The starting design is a 79-residue minibinder that lays two helices against the N-terminal region of a bacterial acetyltransferase.

Target: MLKLLIFRIKWRIKNKSNSTIPRRIFNRNVVSVGKYTYGSLNIFTYGSENEGLEIGSYVSIASGVKFILGGNHHLDTISNFPIKNKVLFQSCVESTSKGKIKIEDDVWIGTDSIILSGVTIGQGAVVGAGSVVSKSVPPYAIVVGNPAKVLKYRFSNDIIEELIKIDYKLIDKKFIENNIYYFDKNAKIEDIKKIVDELNKS

Starting binder: GLMALYQAYLLKAGEVLEREYERDYERYGEAADDIPDRRMDALAYIFADLYHMMTEGTGAERRFAERYMRAELARLRAL

This is the structural model for those sequences.
Amino acid sequence: MLKLLIFRIKWRIKNKSNSTIPRRIFNRNVVSVGKYTYGSLNIFTYGSENEGLEIGSYVSIASGVKFILGGNHHLDTISNFPIKNKVLFQSCVESTSKGKIKIEDDVWIGTDSIILSGVTIGQGAVVGAGSVVSKSVPPYAIVVGNPAKVLKYRFSNDIIEELIKIDYKLIDKKFIENNIYYFDKNAKIEDIKKIVDELNKS
Amino acid sequence: GLMALYQAYLLKAGEVLEREYERDYERYGEAADDIPDRRMDALAYIFADLYHMMTEGTGAERRFAERYMRAELARLRAL
Repeated sequence: MLKLLIFRIKWRIKNKSNSTIPRRIFNRNVVSVGKYTYGSLNIFTYGSENEGLEIGSYVSIASGVKFILGGNHHLDTISNFPIKNKVLFQSCVESTSKGKIKIEDDVWIGTDSIILSGVTIGQGAVVGAGSVVSKSVPPYAIVVGNPAKVLKYRFSNDIIEELIKIDYKLIDKKFIENNIYYFDKNAKIEDIKKIVDELNKS
Repeated sequence: GLMALYQAYLLKAGEVLEREYERDYERYGEAADDIPDRRMDALAYIFADLYHMMTEGTGAERRFAERYMRAELARLRAL
């Protein structure tokens, strides 16, 4: 209880710009979260040096989402069992990671989804509830299933080409208040270009 | 000083939280996990806010933080 409470306090102090809540203790040095992102951080680490999680800004993390940062067994060895650690009790990490998970800005991760090591979920993508993401997701794609596959894209390619120019890290509360009209309507190329132009005036 | 008060409050809040969890777990088993988790979330926001008031706050905010922590610590010690 006390260790997790202290961890959550330290996390909250360093993460005042978002409202994410750690559900487990993890190495804070390999996890970063951008502004306004919310949800539970249920993060599973396995000790590999290349484990990491980078979550962008304006990310929606639904309940039950899991981030699996490693724990891959060797498939090309005689045995896939961690013999050194579990039989010989050696203090070593035998499992591997496919590398950092990266969740780009404006992503929505649906309830009970599992995100595996080494994937990038592109800006504006949607992960359908209960999906297992084992491969990177293109920007503005909707993926579903286990393994997750692209179901469709949110927009036509010409709209996506303009949307990807939005740098969500530049958007703050004041910008939203001054430009709420554009955010409160269906995406149109002319409005996206105006948002991008307004962001670049600073 | 004010950091010592913060640490005393934190330790006592953690002790009370742990005691309440043990009591709830005996009553409800694993279903009790949701109750301490919500209490812990609330405490984490409170302690983070108090920390910022103490280190970056105005004189009024620092005085508020001190009074709040003294009142809460006294309340928790009486439980």

The binder's second helix supplies most of the interface, covering target Leu5, Ile9 and Ile13 and offering aspartates to target Arg8 and Arg23. Its first helix reaches target Met1, Leu5 and Ile9. Every structure and outcome here is computed rather than measured. Each step is compared with the baseline, the best design so far.

## Step 1: A48M

Q: Binder Ala48 rests against target Arg12 and Ile13. What happens with methionine there?

A: The modelled interface deteriorates, and the swap is dropped. No reliable pose emerges, perhaps because the longer side chain lacks room.

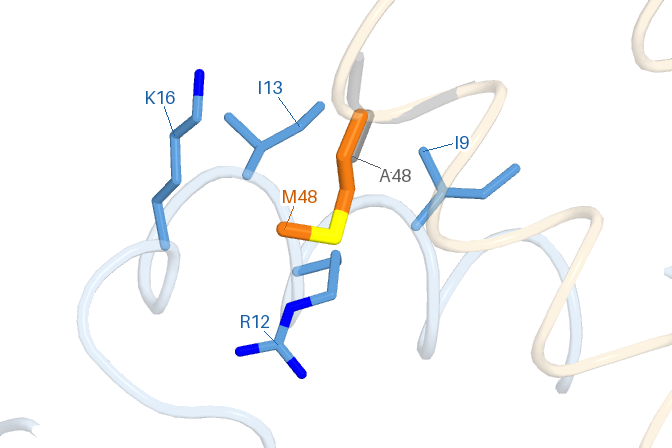
A48M overlaid on the earlier pose near target Arg12 and Ile13, with the old side chain gray, the new one orange and target residues blue. Only one of the repeated predictions is pictured each time, with dashes for its possible hydrogen bonds; the text counts only contacts that most of the models share.

## Step 2: P36V

Q: Binder Pro36, in the second helix, touches target Met1. How does valine compare?

A: The modelled interface improves, and P36V enters the baseline. Valine keeps that contact, though binder Asp41 loses its salt bridge to target Arg8. Valine may fit the methionine better, or steady the helix by restoring a backbone NH.

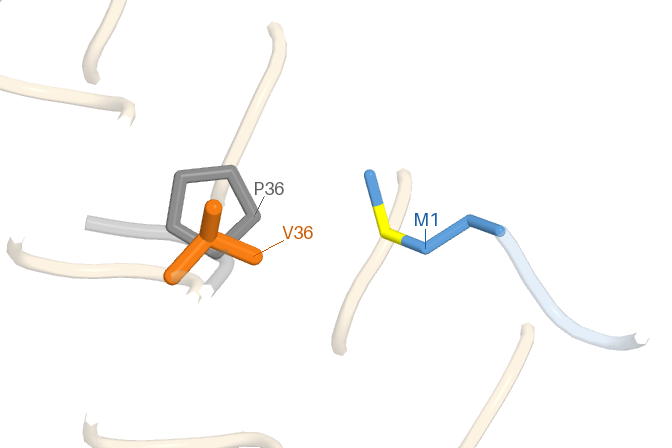
P36V beside target Met1.

## Step 3: L17A

Q: Binder Leu17 meets target Met1 from the first helix. What does trimming it to alanine do?

A: The modelled interface deteriorates sharply, so leucine stays. The binder's placement becomes uncertain. Alanine is probably too short to help enclose the methionine.

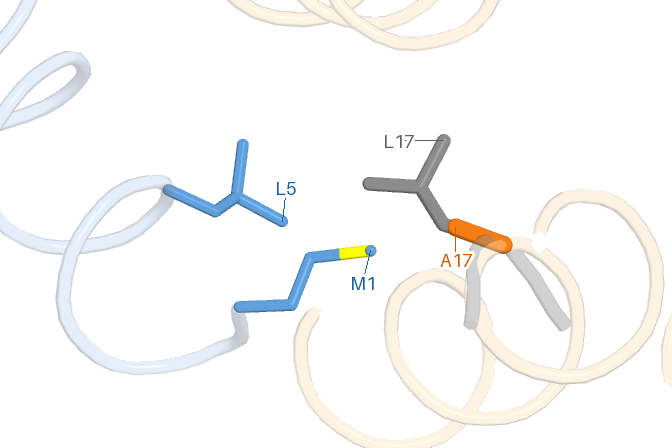
L17A overlaid on the earlier pose near target Met1 and Leu5.

## Step 4: Y45D

Q: Binder Tyr45 lies along target Arg12. What if aspartate faces that arginine?

A: The modelled interface deteriorates greatly, and the baseline stands. No dependable pose is found, suggesting that an opposite charge cannot replace the ring's broad contact.

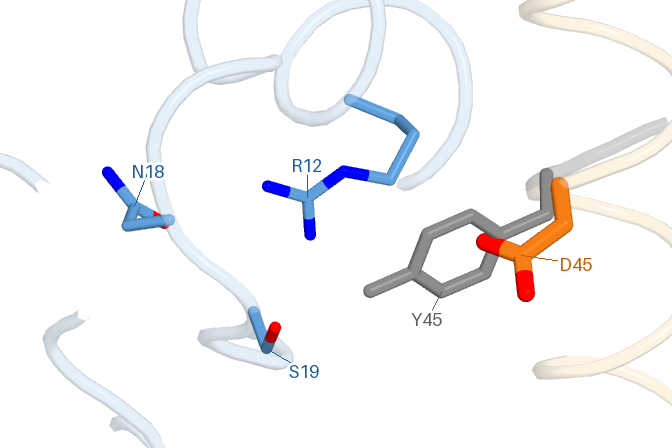
Y45D overlaid on the earlier pose near target Arg12, Asn18 and Ser19.

## Step 5: L11A/D37V

Q: Binder Leu11 grazes target Leu2. Binder Asp37 forms salt bridges with target Arg8 and Arg23, plus a backbone hydrogen bond to that Arg8. How do alanine and valine fare in their places?

A: The modelled interface deteriorates steeply, and neither swap is kept. The pose is unresolved. Removing the charge pairing is a plausible cause, but the swaps cannot be separated.

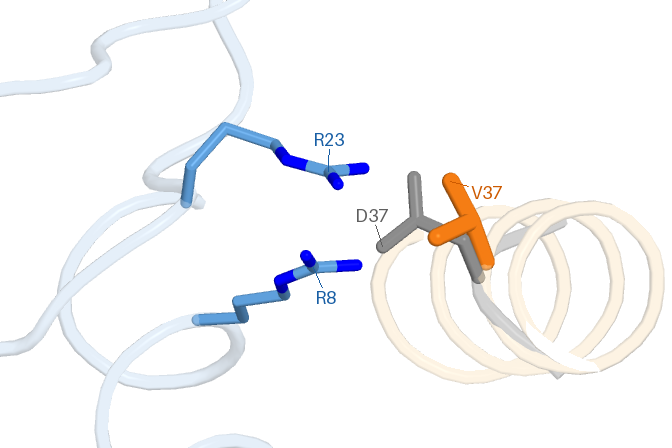
D37V overlaid on the earlier pose near target Arg8 and Arg23.

## Step 6: G14A/R39K

Q: Binder Gly14 only brushes target Leu2 and Leu5, while binder Arg39 has no lasting target contact. What do alanine and lysine bring?

A: Together they improve the modelled interface and join the baseline. Binder Ala14 and Leu11 now sit against target Leu2, and binder Glu18 gains contact with target Met1. The added methyl may fill a gap and stiffen the first helix, although R39K could also contribute.

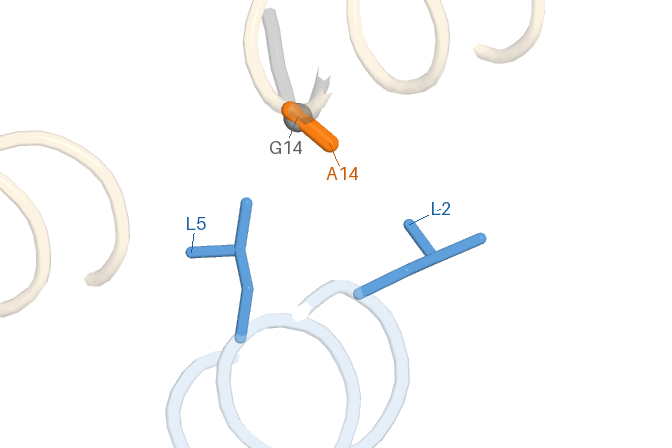
G14A beside target Leu2 and Leu5.

## Step 7: Y51Q

Q: Binder Tyr51, in the second helix, covers target Ile13. What follows a swap to glutamine?

A: The modelled interface deteriorates markedly, so tyrosine remains. Glutamine hardly reaches the isoleucine, and binder Leu17 loses target Met1. A polar amide is likely a poor cover for this hydrophobic spot.

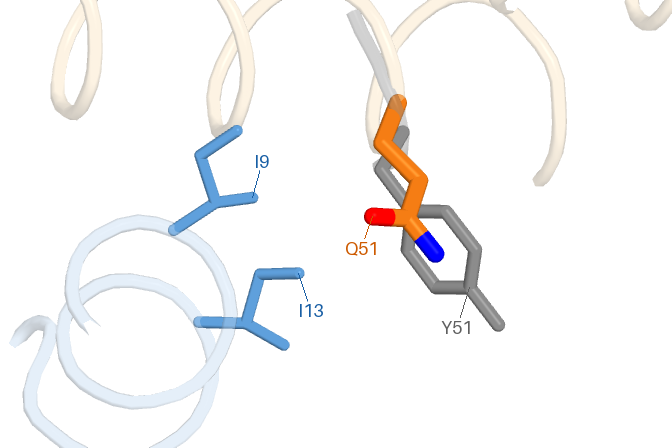
Y51Q near target Ile9 and Ile13.

## Step 8: L11R

Q: Binder Leu11 now leans on target Leu2. How does arginine do there?

A: The modelled interface deteriorates sharply, and the swap is discarded. Arginine finds no stable partner, while binder Glu18 and Ala48 lose target Met1 and Ile13 respectively. A positive charge probably suits neither the leucine nor this basic region.

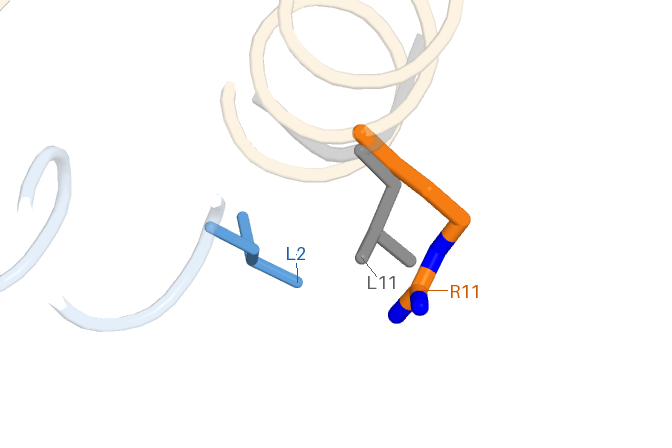
L11R near target Leu2.

## Step 9: Y51I

Q: What if binder Tyr51, against target Ile13, becomes isoleucine?

A: The modelled interface deteriorates, leaving the baseline unchanged. The local contact survives, but binder Leu10 loses target Ile9, and binder Tyr45 loses a hydrogen bond to target Arg12. The setback is smaller than with glutamine, suggesting that hydrophobicity helps and the ring adds something more.

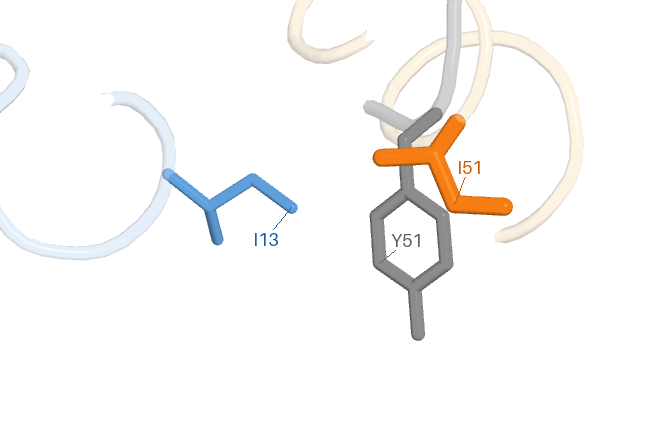
Y51I beside target Ile13.

## Step 10: L11A/A44G

Q: Binder Leu11 contacts target Leu2, and binder Ala44 nestles against target Arg8 and Ile9. What happens when both shrink?

A: The modelled interface deteriorates heavily, and both swaps are dropped. The binder cannot be placed reliably. Each swap removes nonpolar surface, and glycine may loosen the helix, so either could be responsible.

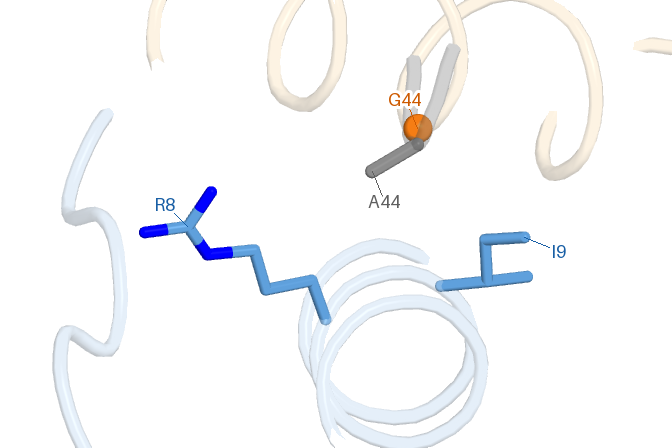
A44G near target Arg8 and Ile9.

## Step 11: E18P/D41V

Q: Binder Glu18 touches target Met1, and binder Asp41 touches target Ile21. What is the effect of proline and valine?

A: The modelled interface deteriorates greatly, and neither is retained. Proline makes no steady target contact, while valine still meets target Ile21. Binder Leu10 and Leu11 lose target Leu5 and Leu2 respectively, and binder Asp37 loses its backbone hydrogen bond. Binder Tyr45 gains a hydrogen bond to the target's Ser19 backbone, and binder His52 reaches target Ile13. Proline may distort the first helix, though its effect is not isolated.

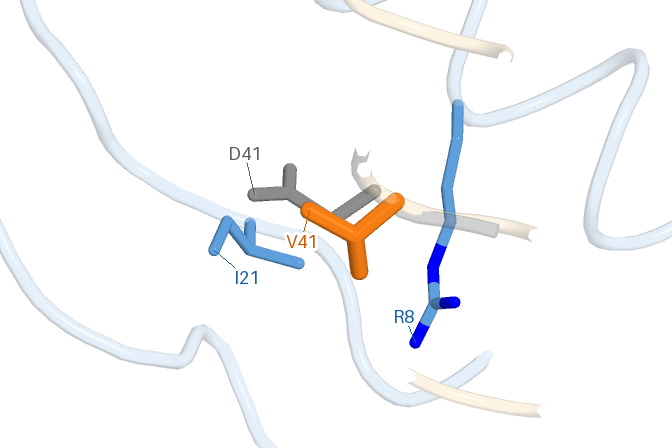
D41V near target Arg8 and Ile21.

## Step 12: V36P

Q: Binder Val36 sits against target Met1. What does restoring proline do in this baseline?

A: The modelled interface deteriorates, so valine stays. Proline only skims the methionine. Binder Asp41 regains its salt bridge to target Arg8, but binder Asp37 loses its backbone hydrogen bond to that arginine. Packing and backbone geometry seem to outweigh the extra charge pair.

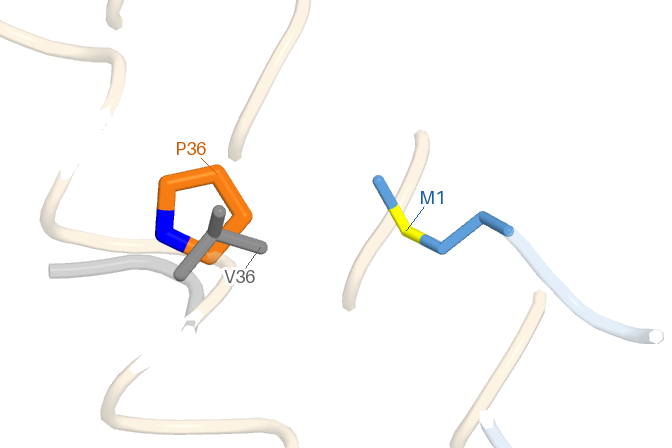
V36P beside target Met1.

## Step 13: L10K/Y21F

Q: Binder Leu10 spans target Leu5 and Ile9, and binder Tyr21 meets target Met1. How do lysine and phenylalanine compare?

A: With this pair the modelled interface deteriorates severely, and the baseline holds. No trustworthy pose results. Lysine's charge among hydrophobic residues is the likelier cause, but the lost tyrosine hydroxyl may matter too.

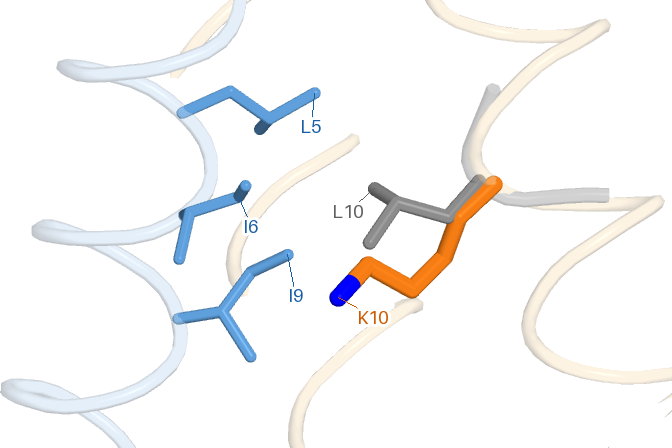
L10K overlaid on the earlier pose near target Leu5, Ile6 and Ile9.

## Step 14: D41A

Q: Binder Asp41 rests on target Ile21. What changes with alanine?

A: The modelled interface deteriorates steeply, so aspartate is kept. The pose becomes uncertain. The old contact alone does not explain this, though negative charge near the target's arginines may help even without a steady salt bridge.

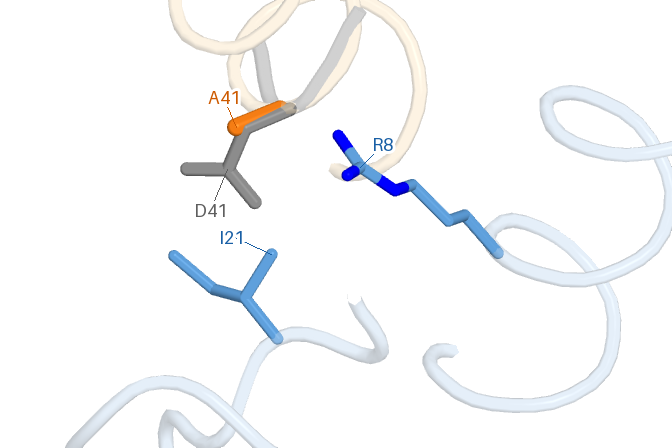
D41A overlaid on the earlier pose near target Arg8 and Ile21.

## Step 15: Q7E/R19E

Q: Binder Gln7 and Arg19, in the first helix, have no consistent target contact. What if both become glutamate?

A: The modelled interface improves, and both swaps are carried forward. Neither glutamate holds a target contact, but binder His52 now meets target Ile13. The more negative binder may better complement this basic region. Neither swap can be credited alone.

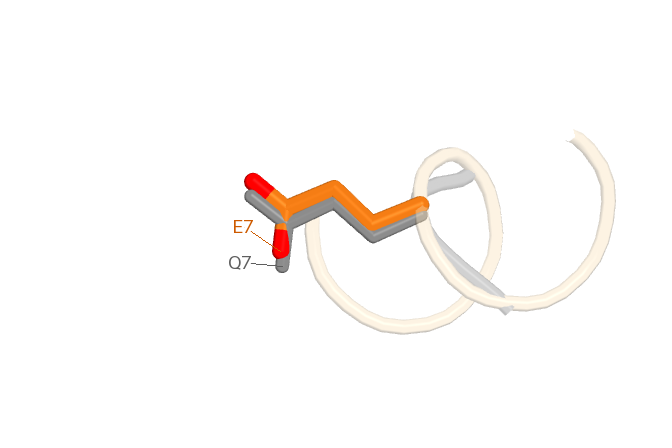
Q7E, with no target residue near enough to draw.

## Step 16: Y45D

Q: Binder Tyr45 now both lies against target Arg12 and hydrogen-bonds to it. How does aspartate fare in this setting?

A: The modelled interface deteriorates sharply, and tyrosine stays. Aspartate forms a salt bridge with the arginine, but binder Leu43 loses target Leu5. As in step 4, the ring appears more valuable than the charge.

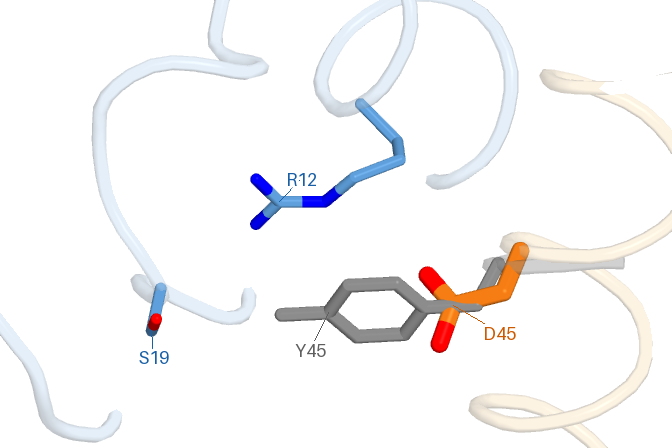
Y45D near target Arg12 and Ser19.

## Step 17: A48L

Q: Binder Ala48 still touches target Arg12 and Ile13. What does leucine do there?

A: The modelled interface deteriorates greatly, and the swap is set aside. No convincing pose is found. Taken with the methionine result, this suggests a space too tight for large side chains.

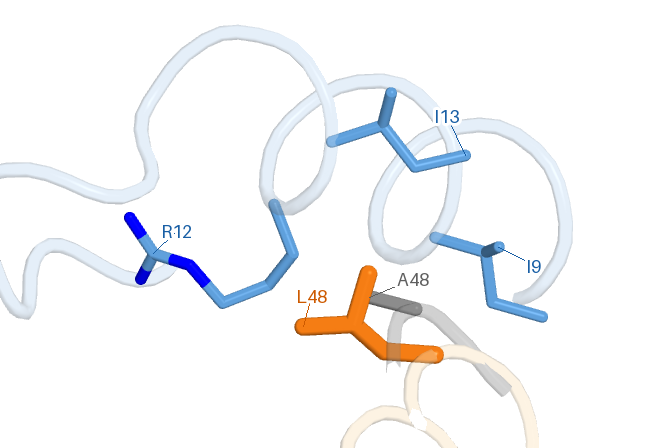
A48L near target Ile9, Arg12 and Ile13.

## Step 18: L10S/L17F

Q: Binder Leu10 covers target Leu5 and Ile9, while binder Leu17 contacts target Met1. What comes of serine and phenylalanine?

A: The modelled interface deteriorates markedly, so both leucines remain. The binder's position is unresolved. Serine may leave the hydrophobic patch uncovered, phenylalanine may crowd the methionine, or both.

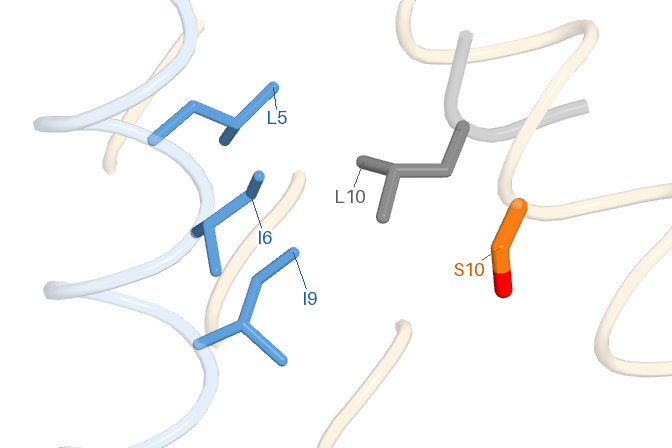
L10S near target Leu5, Ile6 and Ile9.

## What the predictions favor

The best design comes from step 15 and carries Q7E/G14A/R19E/P36V/R39K. Its modelled interface is confidently predicted and greatly improved over the start.

Final binder: GLMALYEAYLLKAAEVLEEEYERDYERYGEAADDIVDRKMDALAYIFADLYHMMTEGTGAERRFAERYMRAELARLRAL

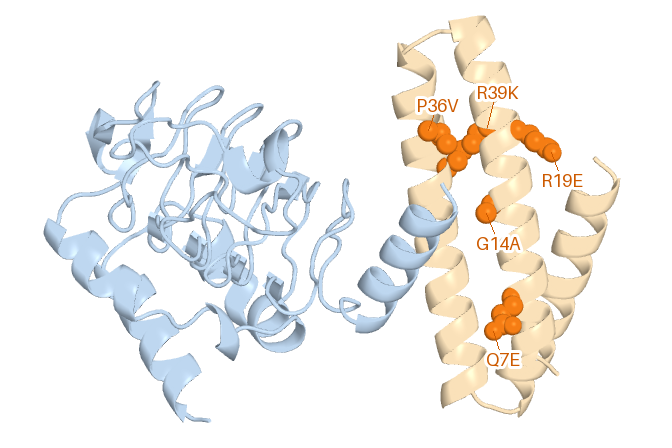
The final complex, with the target pale blue, the binder pale orange and side chains that differ from the start as orange spheres.

The predictions favor a close hydrophobic cover along the target's N-terminal helix. Binder Leu17, Glu18, Tyr21, Val36 and Met40 surround target Met1, with valine preferred to proline at position 36. Binder Leu11 and Ala14 meet target Leu2, while binder Leu10, Leu43 and Phe47 cover the patch at target Leu5 and Ile9. Binder Met40, Leu43 and Phe47 were never varied, so their roles rest on contacts alone.

Along the binder's second helix, the predictions favor a small alanine at 48, probably another at 44, and tyrosines at 45 and 51, facing target Arg12 and Ile13. They also favor binder Asp41 and, less certainly, Asp37, which pairs with target Arg8 and Arg23. Extra negative charge outside the interface may help.

The changes to avoid, by these predictions, are bulk at binder position 48, shortened or positively charged replacements for the first helix's contacting leucines, probably proline or glycine within the helices, and giving up an aromatic contact for a salt bridge.